The target was the DIX domain of human dishevelled homolog DVL-1: MAETKIIYHMDEEETPYLVKLPVAPERVTLADFKNVLSNRPVHAYKFFFKSMDQDFGVVKEEIFDDNAKLPCFNGRVVSWLVLAE

The starting binder was an 89-residue miniprotein: QNSNKRKRTRYYLIPRKHPRPLSPEEYQRIKRRLEARGLDPEDIEEVIQEVYEVKNEIEFLVPPDLESAAEKQEFKRALEAREAEEDAQ

Predicted starting complex, target first:
């Protein structure tokens, strides 16, 4: 029963959202995340994720490849959805 | 504009030296909203911890053209100065 929790922030909303995907954390992709956001115009957003960078430590990085595996930080995925423009 | 949107944007996240707690009013407002969404108590506390962390992180855009170790180190030194200035606000 593999599961990934994603906490995501929407633009300026104070309270982030949590979704649970039936995908192991080491395999979850951007496409998997977009699929659970069916009521949102996902193509209008930039997707940022909390990640560990070798040079800078903790970063907020944009991912746009649907096949990219999502970075997992302390056992969870943390994201920001920002309207493009 | 299409070609310019293909570069990966990164922000360096630095914790504030003097973290600010959630006020009791903020905490209760956020907690009630999460309860209304049906989250379990354990998940609510995880989400609230994330709110606290984001409130207490400072974002600095990472220039996309940093390539050498010297350039990266100079950028990090500049960030330390900006962090001290922002904490003084």
């Amino acid at each position: 029963m593999a599961e990934t929790k994603i906490i995501y922030h929407m633009d300026e909303e104070e309270t982030p959202y949590l979704v649970k995907l039936p995908v192991a954390p080491e395999r979850v992709t951007l496409a998997d995340f977009k699929n659970v956001l069916s009521n949102r115009p996902v193509h209008a957003y930039k997707f940022f994720f909390k990640s560990m960078d070798q040079d800078f430590g903790v970063v907020k990085e944009e991912i746009f490849d649907d096949n990219a595996k999502l970075p997992c930080f302390n056992g969870r995925v943390v994201s920001w959805l920002v309207l493009a423009e | 504009q299409n070609s310019n949107k293909r570069k990966r944007t990164r922000y360096y996240l630095i914790p504030r030296k003097h973290p600010r707690p959630l006020s009791p009013e903020e905490y209760q407002r956020i907690k009630r909203r999460l309860e209304a969404r049906g989250l379990d108590p354990e998940d609510i506390e995880e989400v609230i911890q994330e709110v606290y962390e984001v409130k207490n992180e400072i974002e600095f855009l990472v220039p996309p053209d940093l390539e050498s170790a010297a350039e990266k180190q100079e950028f990090k030194r500049a960030l330390e100065a900006r962090e001290a200035e922002e904490d003084a606000q």

The site spanned several strands and loops of the target. The binder's first strand paired with the backbone of target V58 and K60, its first helix lay against target E14 to Y17, and its second helix covered target I7, H9 and L18. Its third helix met the loop bearing target D55 and F56. All structures and outcomes described here were computed, and none was tested experimentally. Each design was compared with the parent sequence, the best binder up to that point.

Y11I/I30H was predicted to be strongly unfavorable for binding. In the first strand, isoleucine kept the backbone hydrogen bond to target K60 but lost the tyrosine's contact with target F48. In the first helix, histidine stayed against target E14 and added a hydrogen bond to target T15. Binder L13 and V54 also lost contact with target K50 and H9, respectively, but the cost could not be assigned to either substitution.

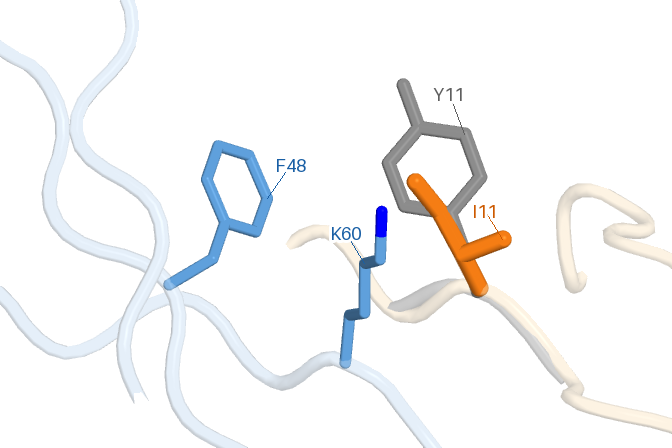
Y11I beside target F48 and K60, with the old side chain in gray, the new one in orange and target residues in blue. Only one of the repeated predictions is pictured each time, with dashes for its possible hydrogen bonds; the text follows the consensus of the predictions, so the two can differ.

Under R8S/R37F/K72Y, predicted binding was essentially unaffected. Binder positions 8 and 72 exchanged salt bridges with target E61 and D55 for hydrogen bonds to the target backbone. Phenylalanine at 37 still rested on target Y17 but could not hydrogen-bond to target P16. New contacts, including binder L39 against target L18, may have offset these losses.

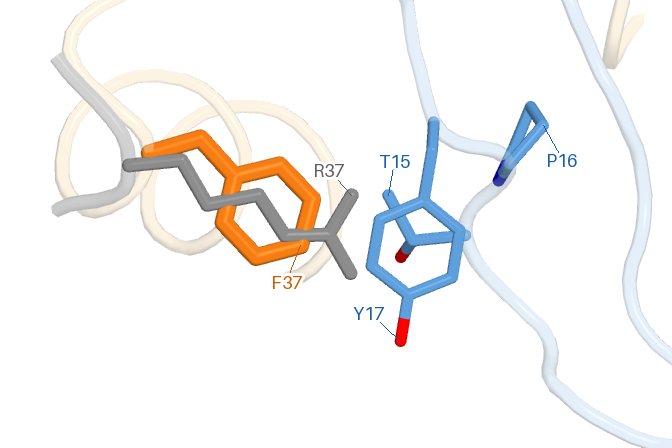
R37F beside target T15, P16 and Y17.

With L13V/R37D/V62M in place, the binder was expected to bind about as well as its parent. Valine, well suited to a strand, preserved the backbone pairing with target V58 and the packing along target V58 to K60, although it no longer reached target K50. Aspartate at 37 only grazed target Y17, and methionine at 62 remained on target F56.

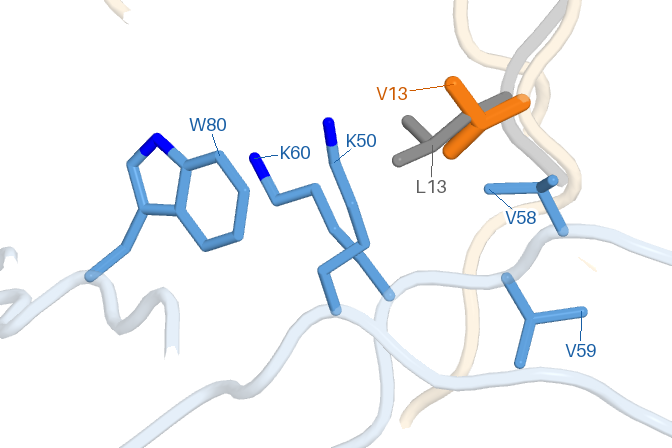
L13V beside target K50, V58, V59, K60 and W80.

As for R33H/D43Y/E50F, the modelled binder ended up binding worse. Position 33 lost its salt bridge to target E14, and position 43 lost those to target K5 and K20. Phenylalanine at 50 lay against target I7, R76 and V78 but gave up the hydrogen bond to target H9. Aromatic packing apparently did not compensate for these polar interactions.

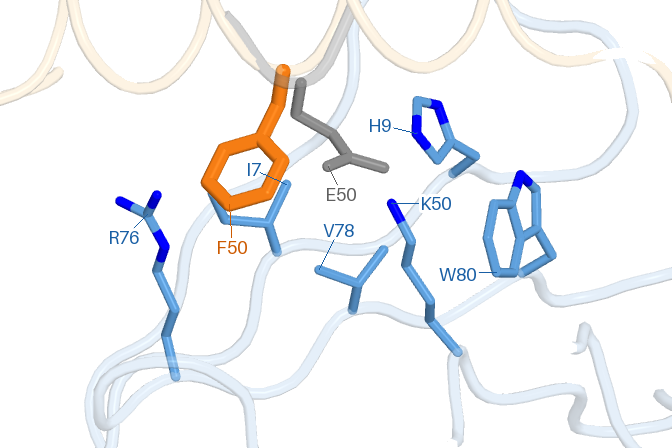
E50F beside target I7, H9, K50, R76, V78 and W80.

Y11I/E50N/V62I was computed to be favorable for binding, and this design became the parent sequence. In the second helix, asparagine removed a charge while retaining the hydrogen bond to target H9 and contact with target I7 and V78. Nearby, binder E53 gained a salt bridge to target R76. Isoleucine at 62 stayed on target F56. Position 11 again lost target F48, so that loss alone was unlikely to explain the first design's result.

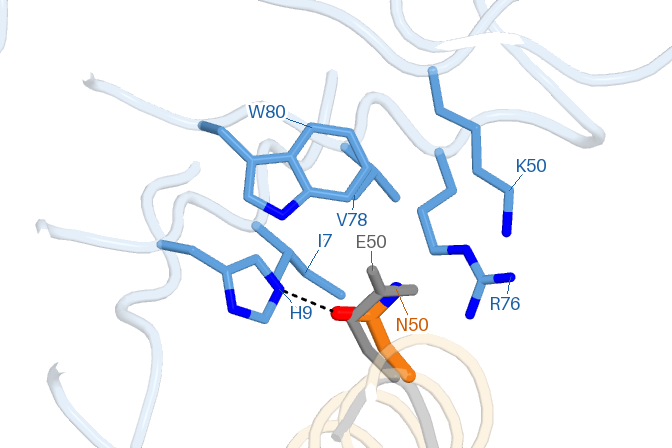
E50N beside target I7, H9, K50, R76, V78 and W80.

Under K5R/K7R/I30H, modelled binding stayed about the same. Neither new arginine in the N-terminal loop engaged the target consistently. Histidine at 30 added packing and a hydrogen bond with target T15, perhaps balanced by the separation of binder L39 from target L18 and of binder N50 from target V78.

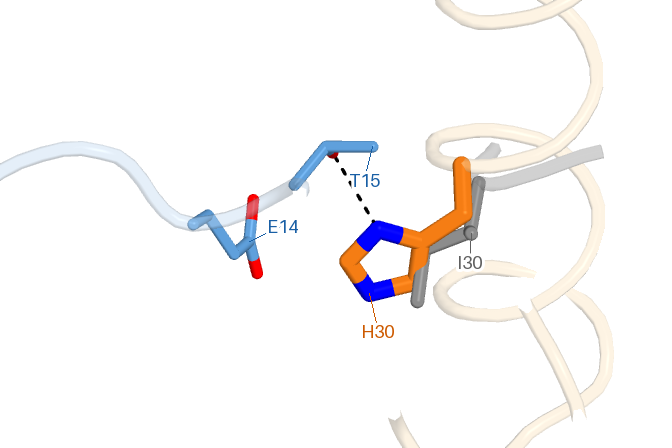
I30H beside target E14 and T15.

With L13E/R29N/I62E in place, the binder was predicted to bind far worse. Glutamate at 13 formed a salt bridge with target K60 but lost the backbone bond to target V58 and the leucine's packing against target K50, V58 and V59. Position 29 gave up its salt bridge to target E14, and position 62 left target F56. Placing charges at two hydrophobic contacts was a likely cause, since nonpolar replacements had been tolerated at both.

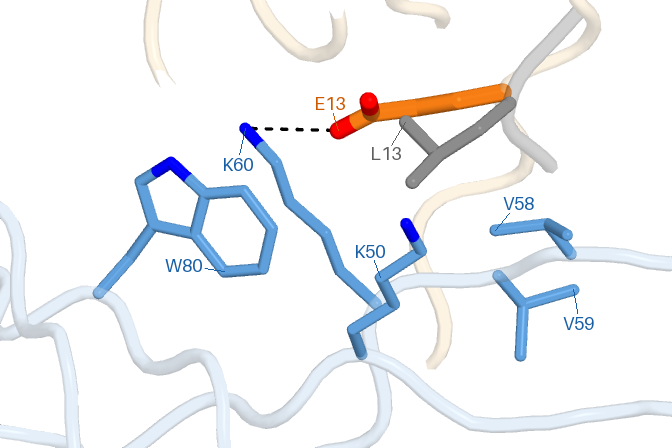
L13E beside target K50, V58, V59, K60 and W80.

As for R6L/R37I/E57D, predicted binding ended up slightly worse. Leucine at loop position 6 settled on target F64, which the arginine had only brushed. However, isoleucine at 37 lost the hydrogen bond to the target P16 backbone and the contact with target Y17. In the second strand, aspartate at 57 lost the salt bridge to target K50, probably because it was too short.

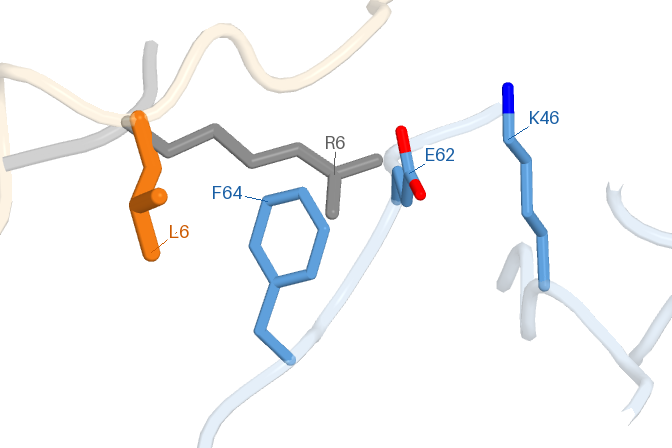
R6L beside target K46, E62 and F64.

R8K/R10H/R37V was unfavorable for predicted binding. Lysine at 8 traded a salt bridge with target E61 for contact with target E62 and F64. Histidine at 10 touched target E61 but lost the salt bridge to target D53, and valine at 37 disengaged. Because R37 had been replaced in two neutral designs, the lost charge pairs at 8 and 10 offered a plausible, though unproven, explanation.

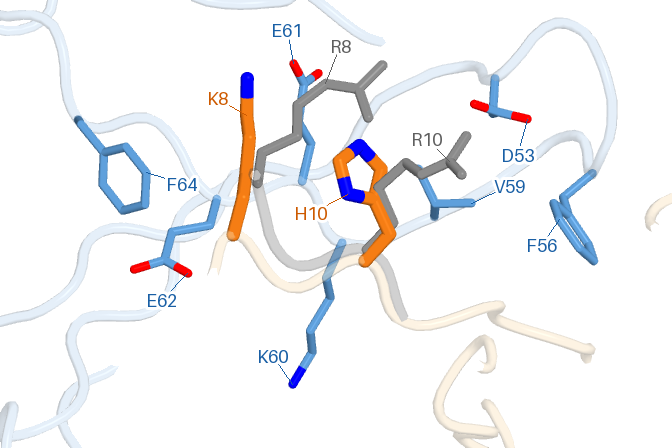
R10H and R8K beside target D53, F56, V59, K60, E61, E62 and F64.

Under I11V/I30H, computed binding was little changed. Valine kept both the backbone hydrogen bond and the packing with target K60, suggesting that either β-branched residue suited this strand position. Histidine again bonded to target T15, without a net gain for the design.

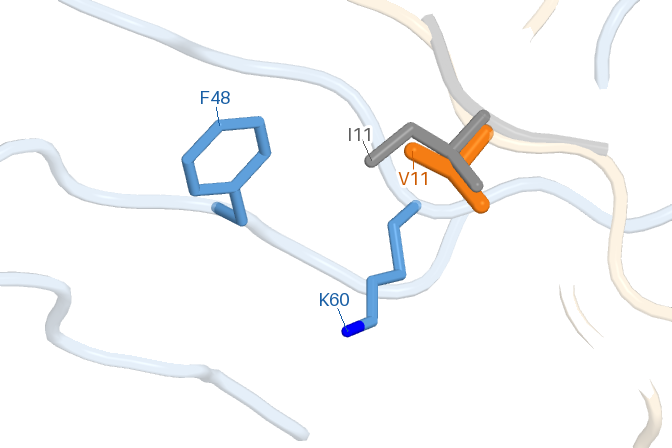
I11V beside target F48 and K60.

With I30H/A69Q/L79A in place, the binder was expected to bind better, and all three substitutions were carried forward. In the third helix, glutamine at 69 made a hydrogen bond to target D55 that alanine could not offer, while position 79 had no lasting target contact before or after. Histidine at 30 bonded to target T15 as before. Its presence in two neutral designs hinted that the third-helix changes contributed, although none of the three was tested alone.

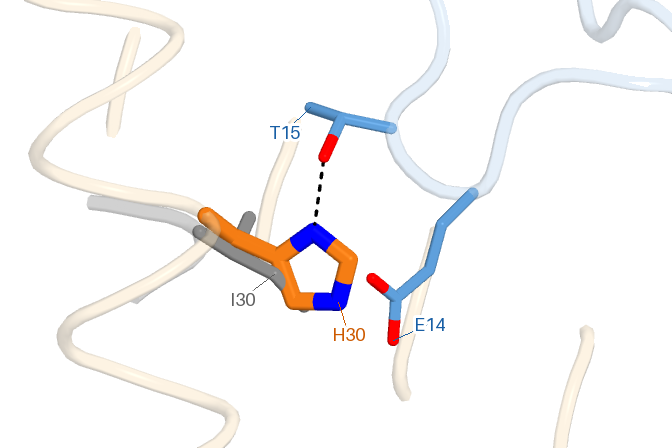
I30H beside target E14 and T15.

As for K7R/D40S/E59P, the modelled binder bound about as well as before. Loop position 7 remained at the fringe of the site near target F64, and position 40 lost a glancing contact with target K20. Proline at 59 removed the salt bridge and packing with target K60, while binder R6 gained a salt bridge to target E62.

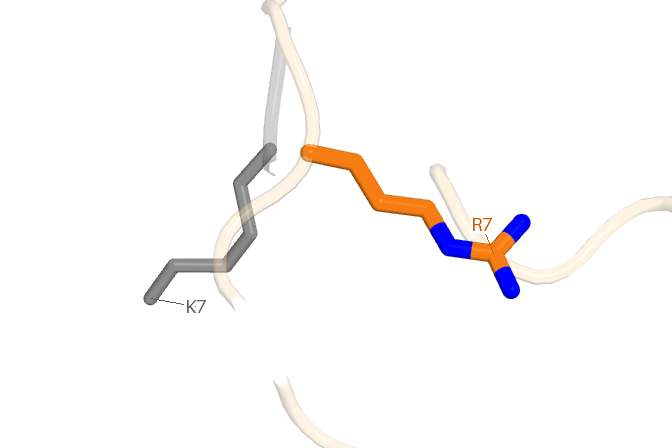
K7R, with no target residue close enough to be drawn.

K7R/E59A was predicted to be neutral for binding. Arginine at 7 only skimmed target F64, and alanine at 59 lost the glutamate's interactions with target K60. Together with the proline variant, this suggested that the salt bridge from binder E59 was dispensable.

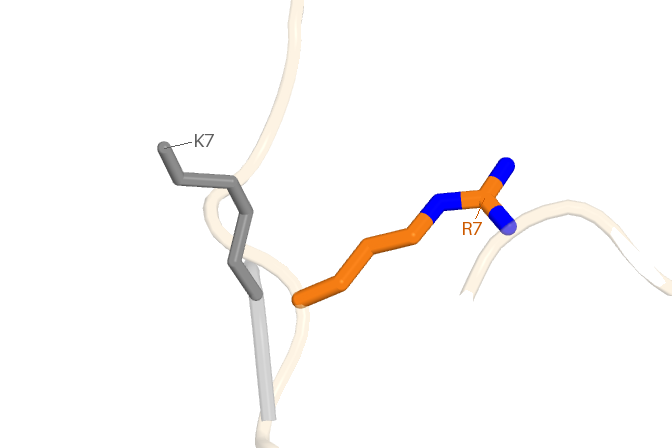
K7R, shown without target residues because none lay near enough.

Under E46Q/F75Y/K76Y, predicted binding was worse. Glutamine at 46 replaced salt bridges to target K5 and R76 with a hydrogen bond to target K5. In the third helix, tyrosine at 75 stayed on target F56, but tyrosine at 76 lost the lysine's contact with that ring. Either the missing charge or the reduced cover of target F56 could have contributed.

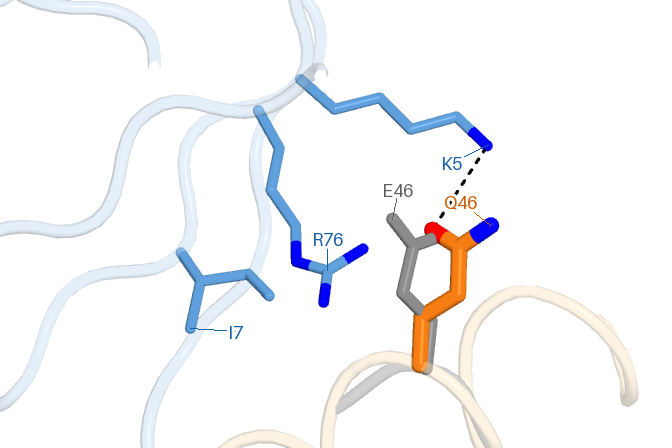
E46Q beside target K5, I7 and R76.

With D40S/E83A in place, the binder was predicted to bind slightly better, and both substitutions were retained. Serine at 40 lost the marginal contact with target K20, and position 83 in the third helix had no persistent partner on the target in either form. Elsewhere, binder R6 gained a salt bridge to target E62, but this had also appeared in neutral and worse designs. The contacts therefore did not explain the small gain.

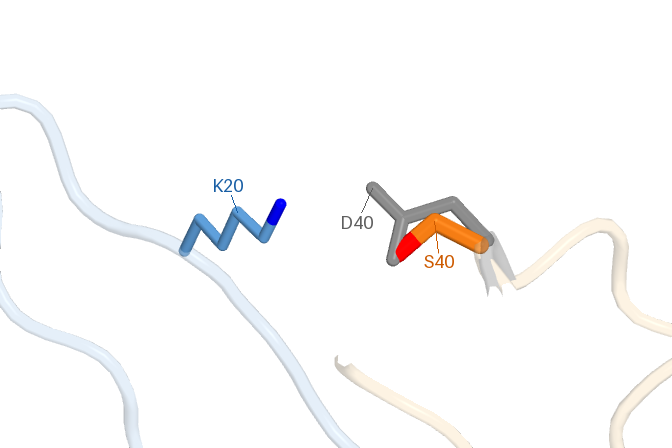
D40S beside target K20.

This design, carrying Y11I/I30H/D40S/E50N/V62I/A69Q/L79A/E83A, was the best overall. Its interface was modelled with confidence, and it was predicted to bind far better than the starting binder.

Its sequence was: QNSNKRKRTRIYLIPRKHPRPLSPEEYQRHKRRLEARGLSPEDIEEVIQNVYEVKNEIEFLIPPDLESQAEKQEFKRAAEARAAEEDAQ

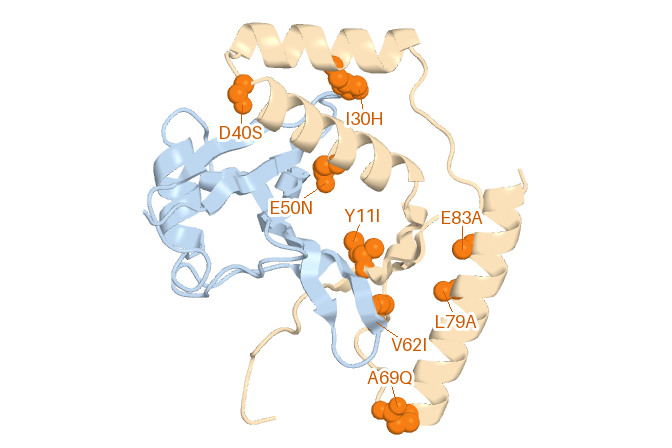
The whole final complex, with the target in pale blue, the binder in pale orange and side chains differing from the start as orange spheres.

Taken together, the predictions favored a binder whose backbone at positions 9, 11 and 13 paired with target E62, K60 and V58, with isoleucine or valine at 11 and leucine or valine at 13. They favored enclosing target F56 with a nonpolar residue at 62, aromatic residues at 12 and 75, and lysines at 72 and 76. The preferred designs set arginines at 8, 10, 29 and 33 against target E61, D53 and E14, and acidic residues at 43, 46, 53 and 57 against target K5, K20, R76 and K50. Binder V47, V51 and V54 supplied nonpolar packing from the second helix, while binder H30 and N50 hydrogen-bonded to target T15 and H9. Binder positions 7 and 59 appeared permissive.

The predictions disfavored designs with glutamate at 13 and 62, aromatic residues at 43, 50 and 76, or several charge pairs removed at once. Because every design combined substitutions, these preferences for individual positions remained inferences.